A nanobody against bacterial flavodoxin

The target is flavodoxin, a small bacterial electron carrier. All structures and binding outcomes described here are computer predictions, not measurements.

Target sequence: MSKILVAYFSASGVTARAAQAIAAAVGGDLYEIAPAQPYTAADLDWTNKQSRSSLEMRDTACRPALAAAVENIQQYDTVFVGFPIWWGIEPRAVDTFLESGDFSGKVMVPFSTSGGSAMPPAERHLREQYPALTWEAGQLVTPRTAGAWAQSALGQ

Starting nanobody: QVQLVESGGGLVQAGGSLRLSCAASRSILSKYIVGWYRQAPGKQRELVADIFINGGTDYADSVKGRFTIARDNAKNTAYLQMNSLKPEDTAVYYCNALRLGVLSATLWGQGTQVTVSS

The two are predicted to dock like this:
Amino acid sequence: MSKILVAYFSASGVTARAAQAIAAAVGGDLYEIAPAQPYTAADLDWTNKQSRSSLEMRDTACRPALAAAVENIQQYDTVFVGFPIWWGIEPRAVDTFLESGDFSGKVMVPFSTSGGSAMPPAERHLREQYPALTWEAGQLVTPRTAGAWAQSALGQ
Amino acid sequence: QVQLVESGGGLVQAGGSLRLSCAASRSILSKYIVGWYRQAPGKQRELVADIFINGGTDYADSVKGRFTIARDNAKNTAYLQMNSLKPEDTAVYYCNALRLGVLSATLWGQGTQVTVSS
Repeated sequence: MSKILVAYFSASGVTARAAQAIAAAVGGDLYEIAPAQPYTAADLDWTNKQSRSSLEMRDTACRPALAAAVENIQQYDTVFVGFPIWWGIEPRAVDTFLESGDFSGKVMVPFSTSGGSAMPPAERHLREQYPALTWEAGQLVTPRTAGAWAQSALGQ
Repeated sequence: QVQLVESGGGLVQAGGSLRLSCAASRSILSKYIVGWYRQAPGKQRELVADIFINGGTDYADSVKGRFTIARDNAKNTAYLQMNSLKPEDTAVYYCNALRLGVLSATLWGQGTQVTVSS
């Protein structure tokens, strides 16, 4: 039986609910990609060009520090990676996570939540940024669709 | 330690209304995503409503338009207003509160029974 990690970054909680549904559906372990410095409401104000989230997304080299490392990453064969779509791509904390450990040889399955953004640009960015990783097709999900999608993605 | 206490369940005739309350024992609920789950006999627990920290809400299709989730941070309480109740809404309703980040926590209430008679 393969071991499954469900890693996610969530700002409002929508992605966290989707990740919980995936983990329950496929028997995965949850890991929150939690920045060491939590986002405040002001940090998440996209209408402010000087907000932390706006500054981070403008800086392609930005890698926010994480609160905790994933324990025993080597045990997992499949890693779901979940995030809200920010500026059409993954938030920088997800990039920190992907660079914080050895994911070579694992099946990486991206998923995202969005009020209006599409999955393909974010998925393309992940494949281009991390071409050495094995990326499966990703999906835009909701908390209610995520579990069934994840089971289907694994052929369950 | 923070505790969640549900109240407001009971027996109601189809078409009726109930208001469920979820009170936290400490004044911190404003930092949590609050959700209502329900579980009917022989079925899996399902998420029926969420209210997020930014005030956004989400509903299961089966309850959309009939149920409204709200929070009152001053009273440290979340509510589920359930209108136009149907026998299919019969379940134990659970409040859930989720806090993200370094102070992460998941809290569950003990549940309150809602029974809708035809």

Residues are numbered sequentially along each chain, not by an antibody scheme. The starting design, which is the first lead, sits against the target's Ser10 to Gly13 loop and the helix that follows. The nanobody's Tyr37 and Asn96 hydrogen-bond to target Arg17, and its Asp50 forms a salt bridge with the same arginine. Ile33, Phe52 and Leu100 supply nonpolar contacts, while the backbones of Gly101 and Leu47 hydrogen-bond to target Glu32 and Arg144, respectively.

1. The edit is Leu100 to Asp, in CDR3, where the leucine rests against target Ser10 and Glu32. Predicted affinity decreases sharply, and the edit is dropped. No reliable pose emerges, probably because a nonpolar contact gives way to a negative charge beside Glu32.

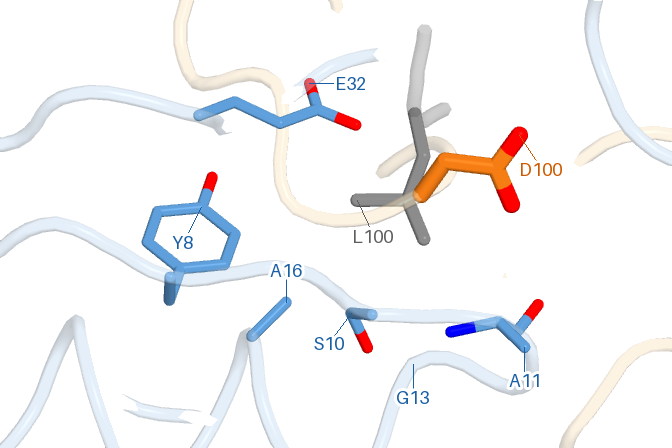
Leu100 to Asp, overlaid on the earlier pose near target Ser10 and Glu32, with the old side chain gray, the new one orange and target residues blue. In every panel, a dashed line is a polar contact in that particular model; some don't hold up in repeat predictions, and the text doesn't count them.

2. In CDR2, Ile53, which only grazes target Ser12, changes to Leu. The design outperforms the current lead in silico and replaces it. Leu53 packs against Ser12, and their backbones form a hydrogen bond. Moving the side-chain branch away from the main chain may allow this closer approach.

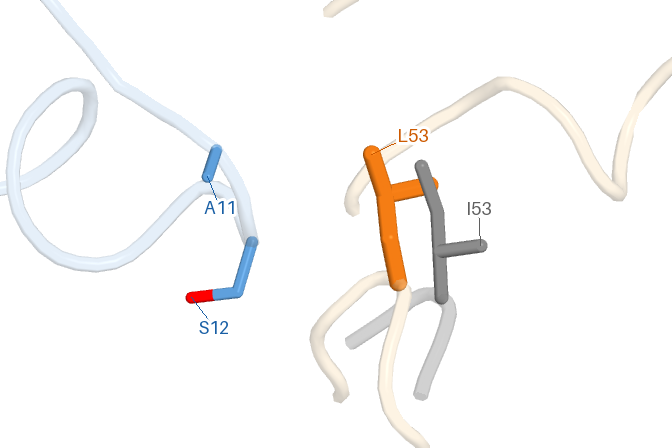
Ile53 to Leu beside target Ala11 and Ser12.

3. Three edits come together: Ile33 to Glu, Phe52 to Ser and Leu53 to Ser. The old residues jointly cover target Ser12, Gly13 and Val14. The design scores far below the current lead and is set aside. Its placement is uncertain, plausibly because so much nonpolar surface is lost, though no one edit can be blamed.

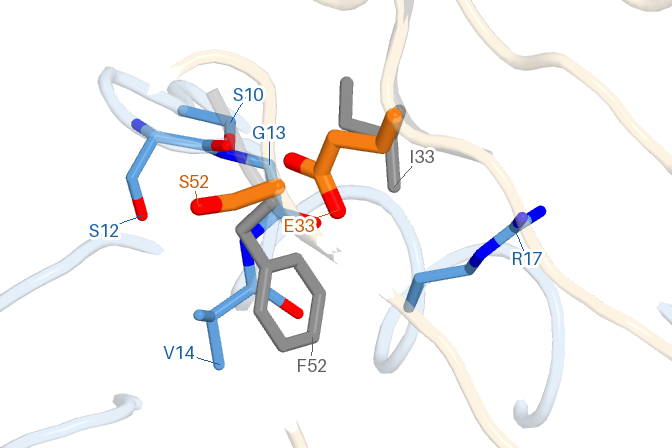
Phe52 to Ser and Ile33 to Glu, overlaid on the earlier pose near target Ser12, Gly13 and Val14.

4. This design combines Phe52 to Asp, Asn54 to Thr and Leu98 to Tyr. Phe52 lies over target Ser12 to Val14, Asn54 touches Ser12, and Leu98 meets Ala16 and Gln20 on the helix. Predicted affinity decreases greatly, so none is kept. The model cannot settle on a pose. Losing the ring and crowding the helix are both possible causes.

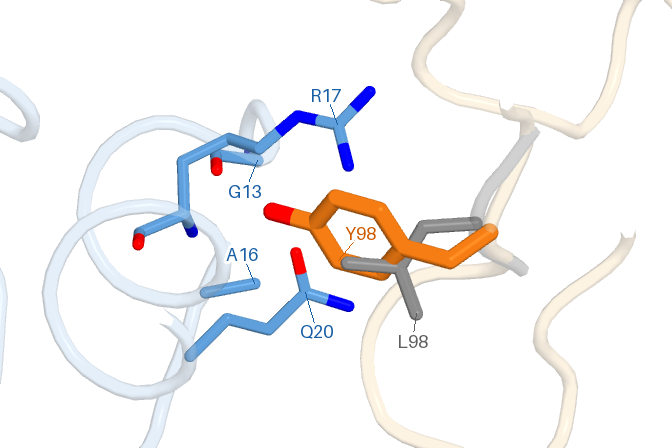
Leu98 to Tyr, overlaid on the earlier pose near target Ala16, Arg17 and Gln20.

5. Ile33, the CDR1 residue resting on target Gly13, changes to Arg. The design underperforms badly in silico, and isoleucine stays. There is no dependable pose, perhaps because a long, positive side chain fits poorly against bare backbone so near target Arg17.

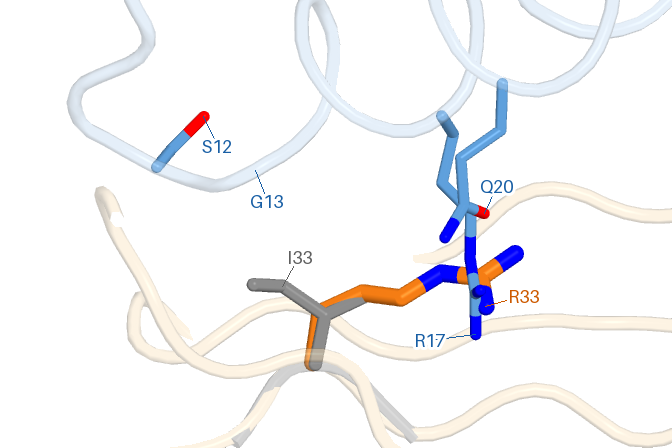
Ile33 to Arg, overlaid on the earlier pose near target Gly13 and Arg17.

6. The edits are Ile33 to Met, Val34 to Leu and Leu98 to Ile. Ile33 contacts target Gly13, Val34 brushes Arg17, and Leu98 lies against Ala16 and Gln20. The design scores far below the current lead and is discarded. Met33 reaches Gly13 and Arg17, and the nanobody's Tyr37 and Leu47 gain packing on Arg17. However, Leu34 makes no lasting contact, and Ile98 only skims Arg17 and Gln20. A looser fit on the helix may contribute, but the edits cannot be separated.

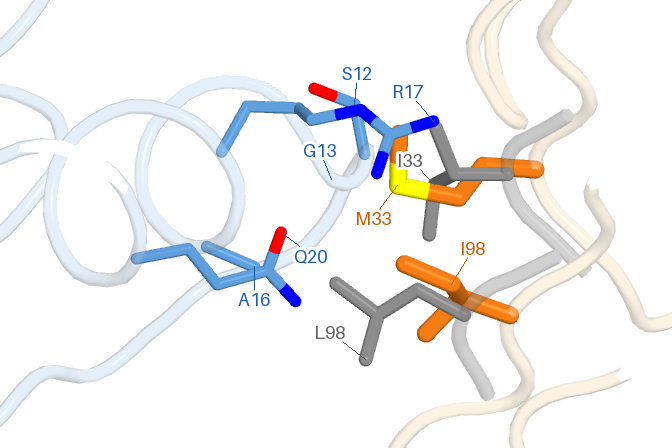
Ile33 to Met and Leu98 to Ile near target Gly13, Ala16, Arg17 and Gln20.

7. Phe52, whose ring covers target Ser12, Gly13 and Val14, changes to Tyr. Predicted affinity increases, making this design the current lead. Tyrosine packs against the same residues, so the contacts do not explain the gain.

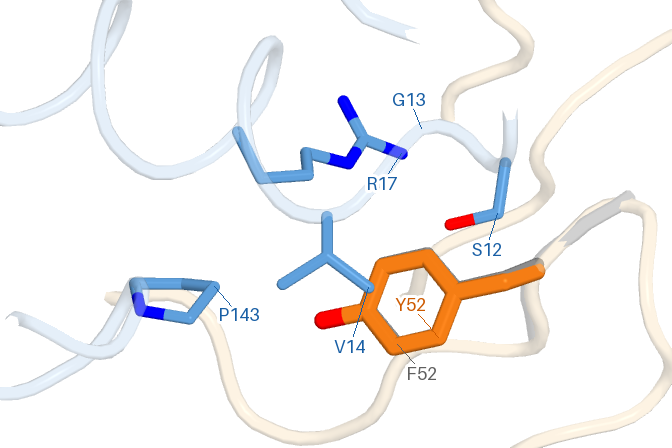
Phe52 to Tyr beside target Ser12, Gly13 and Val14.

8. Leu100, lying against target Ser10 and Glu32, changes to Arg. The design scores far below the current lead, and leucine is retained. Arg100 packs on Ser10, hydrogen-bonds to its backbone and forms a salt bridge with Glu32, while the nanobody's Leu98 gains contact with the helix. But Tyr37 loses its hydrogen bond to target Arg17, and Leu53 loses its hold on Ser12. Accommodating the long side chain seems to shift the nanobody at the expense of established contacts.

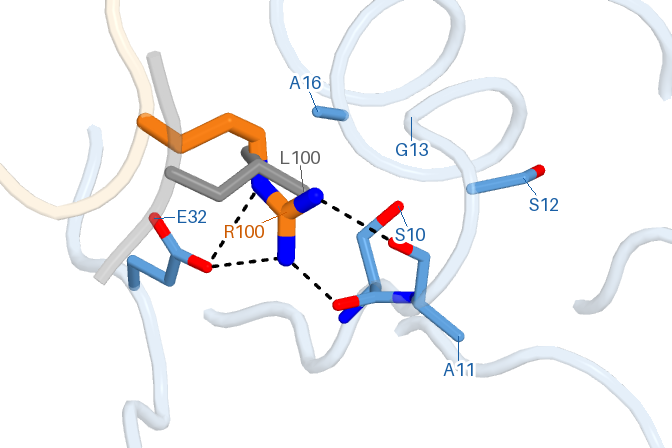
Leu100 to Arg beside target Ser10 and Glu32.

9. This design carries Ile28 to Thr, Ile33 to Val and Thr106 to Asp. Ile28 has no stable contact, Ile33 packs against target Ser12 and Gly13, and Thr106 in CDR3 grazes Gln20. It outperforms the current lead in silico, and all three edits go forward. Asp106 forms a salt bridge with Arg17 and a hydrogen bond with Gln20. Thr28 stays off the interface, Val33 lightly touches Ser12, Gly13 and Arg17, and Leu100 trades target Glu32 for Ala11. The new charge pair is a likely contributor, although it is not tested alone.

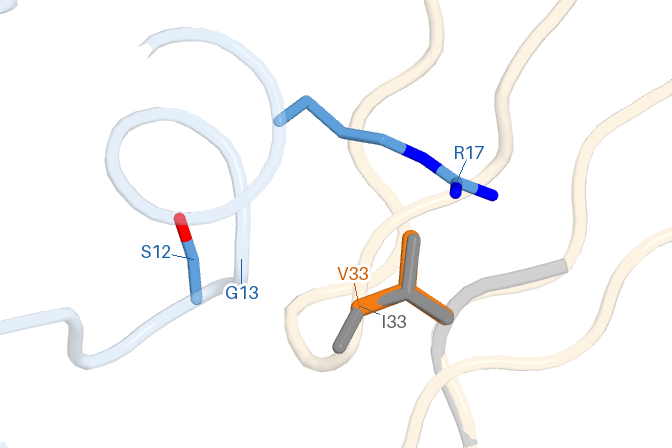
Ile33 to Val near target Ser12, Gly13 and Arg17.

10. Leu98, now in only light contact with target Ala16, Arg17 and Gln20, changes to Gln. Predicted affinity decreases steeply, and the edit is not kept. The pose becomes unreliable. Leucine may shield the bonds around Arg17 or support CDR3 in a way that a polar amide cannot.

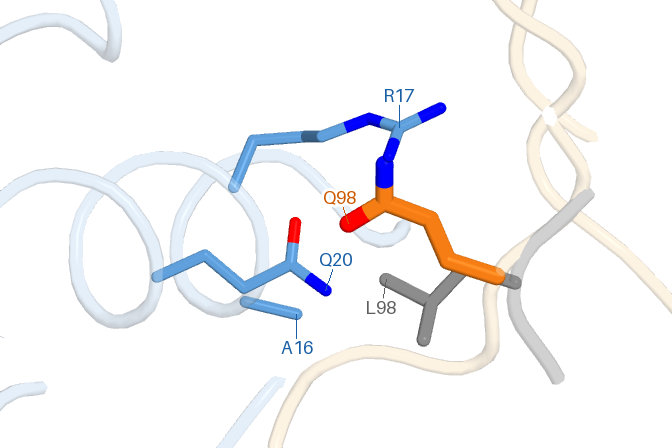
Leu98 to Gln, overlaid on the earlier pose near target Ala16, Arg17 and Gln20.

11. The edit is Leu100 to Val, where leucine now contacts target Ser10, Ala11 and Gly13. The design scores about level with the current lead, which stays in place. Val100 keeps only Ser10, while the nanobody's Leu103 gains contact with target Ala34. A smaller aliphatic residue appears acceptable, perhaps helped by that compensation.

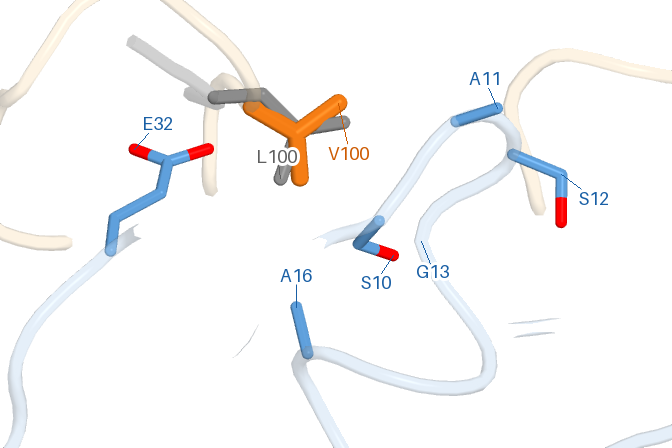
Leu100 to Val near target Ser10, Ala11 and Gly13.

12. Asp58 in CDR2, which forms a salt bridge with target Arg144, changes to His. The design falls far below the current lead in silico, so aspartate remains. No credible pose is found. A mostly neutral histidine cannot replace the charge pair, which probably anchors this edge of the interface.

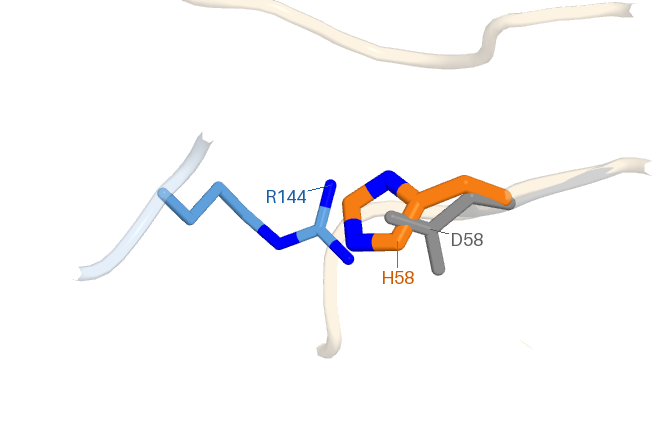
Asp58 to His, overlaid on the earlier pose near target Arg144.

13. Leu100, set against target Ser10, Ala11 and Gly13, changes to Tyr. A large decrease in predicted affinity rules the edit out. The model finds no consistent placement, suggesting that the rigid ring is too bulky for this spot.

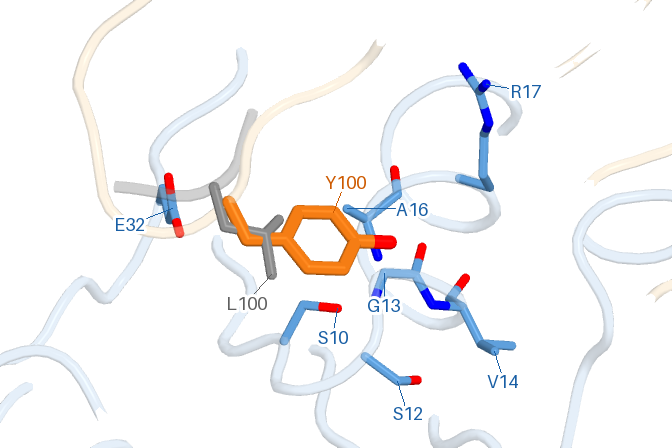
Leu100 to Tyr, overlaid on the earlier pose near target Ser10, Gly13 and Glu32.

14. Val33, which lightly touches target Ser12, Gly13 and Arg17, changes to Tyr. The design underperforms the current lead by a wide margin in silico and is dropped. Its pose is uncertain. Light contact need not mean spare room, and the ring probably crowds the target's loop.

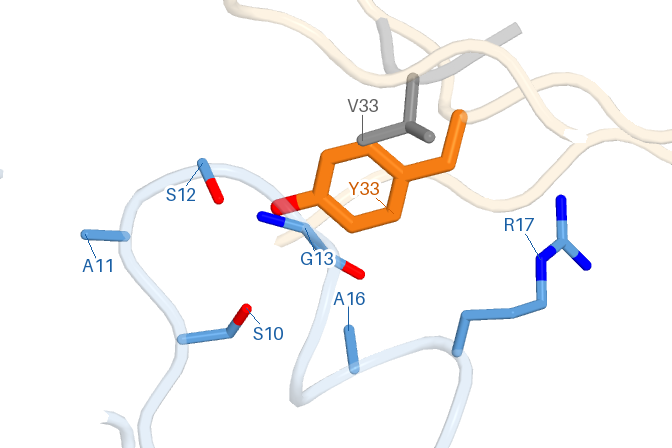
Val33 to Tyr near target Ser12, Gly13 and Arg17.

15. In CDR3, Leu103, which brushes target Glu32, changes to Arg. Predicted affinity is essentially unchanged, and the current lead stands. Arg103 just reaches target Ala68 and Glu71 without forming a salt bridge, consistent with a peripheral position.

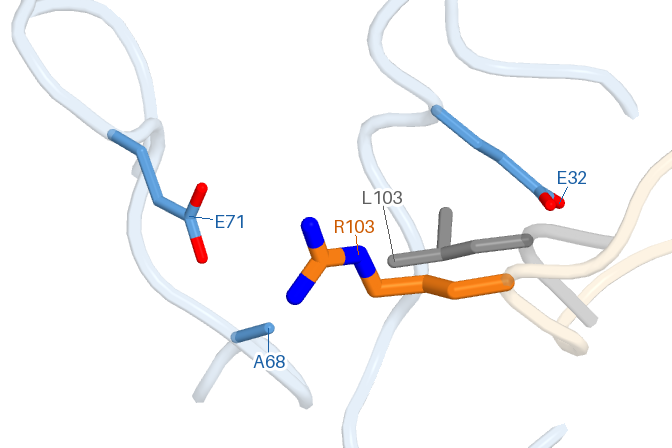
Leu103 to Arg near target Glu32, Ala68 and Glu71.

16. The edit is Leu100 to Phe, again at the contact with target Ser10, Ala11 and Gly13. The design scores far below the current lead and is not adopted. As with tyrosine, no reliable pose results, which points to the ring rather than the hydroxyl as the difficulty.

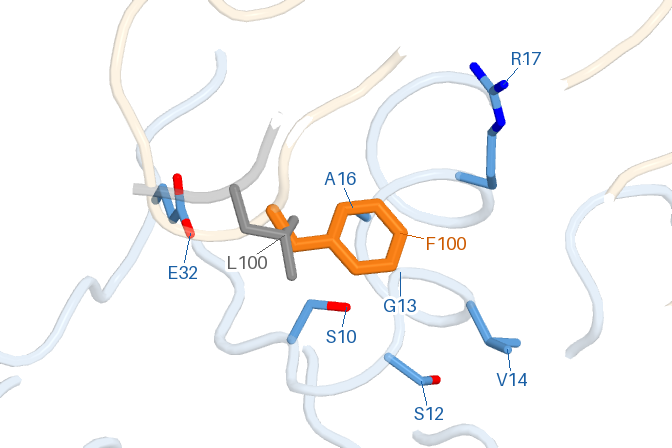
Leu100 to Phe, overlaid on the earlier pose near target Ser10, Gly13 and Glu32.

17. Tyr52, spanning target Ser12, Gly13 and Val14, changes to Trp. Predicted affinity decreases markedly, and tyrosine stays. The model cannot place the nanobody with confidence. A surface that accepts phenylalanine and tyrosine may lack room for a double ring.

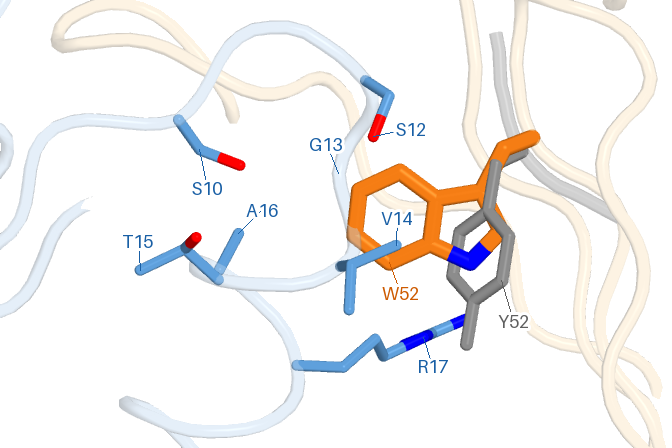
Tyr52 to Trp, overlaid on the earlier pose near target Ser12, Gly13 and Val14.

18. Asn96 in CDR3, hydrogen-bonded to target Arg17, changes to Arg. The design underperforms severely in silico and is set aside. No stable placement emerges, probably because a small hydrogen-bond acceptor is replaced by a large positive group facing another.

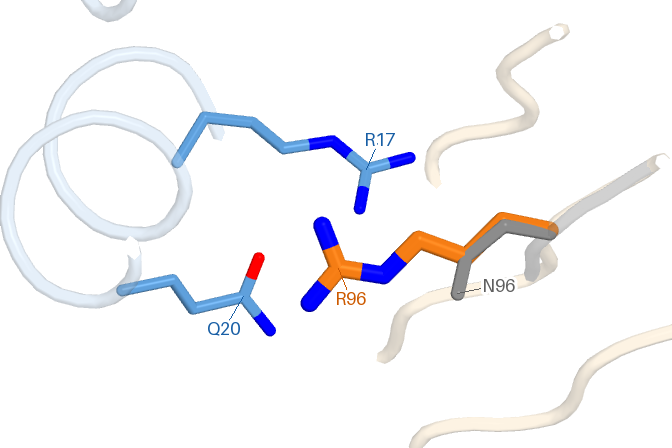
Asn96 to Arg, overlaid on the earlier pose near target Arg17 and Gln20.

The best design overall is design 9, which carries Ile28 to Thr, Ile33 to Val, Phe52 to Tyr, Ile53 to Leu and Thr106 to Asp. Its predicted affinity is far above that of the start, and its interface is modelled with confidence.

Final nanobody: QVQLVESGGGLVQAGGSLRLSCAASRSTLSKYVVGWYRQAPGKQRELVADIYLNGGTDYADSVKGRFTIARDNAKNTAYLQMNSLKPEDTAVYYCNALRLGVLSADLWGQGTQVTVSS

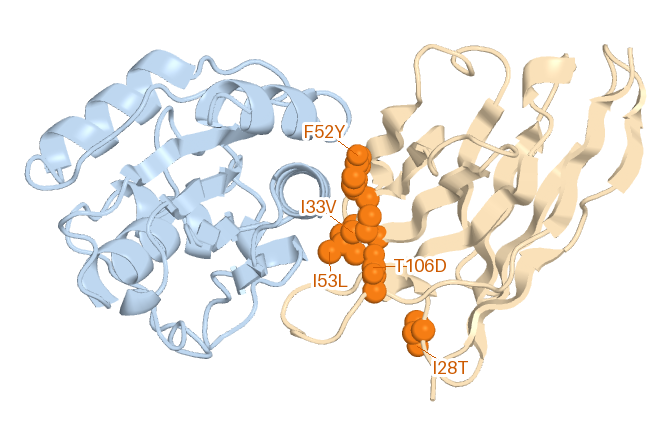
The final complex, with the target pale blue, the nanobody pale orange and the side chains that differ from the start as orange spheres.

The predictions favor a binder that surrounds target Arg17 with acidic and hydrogen-bonding groups: Asp50, Asp106, Tyr37 and Asn96, with Asp106 also reaching target Gln20. At the edges, they favor Asp58 paired with target Arg144, alongside backbone hydrogen bonds from the binder's Tyr59 to Arg144 and Gly101 to Glu32.

Over the target's Ser10 to Val14 stretch, they favor a close, largely nonpolar fit. The binder does best with a single aromatic ring at 52, preferably tyrosine, leucine at 53, and compact aliphatic residues at 33 (valine or isoleucine) and 100 (leucine or valine). Leucine is also preferred at 98, against the helix, while 103 tolerates a charge. The choices to avoid are arginine or tyrosine at 33, tryptophan at 52, histidine at 58, arginine at 96, glutamine at 98, and charged or aromatic side chains at 100, even one that offers a new salt bridge.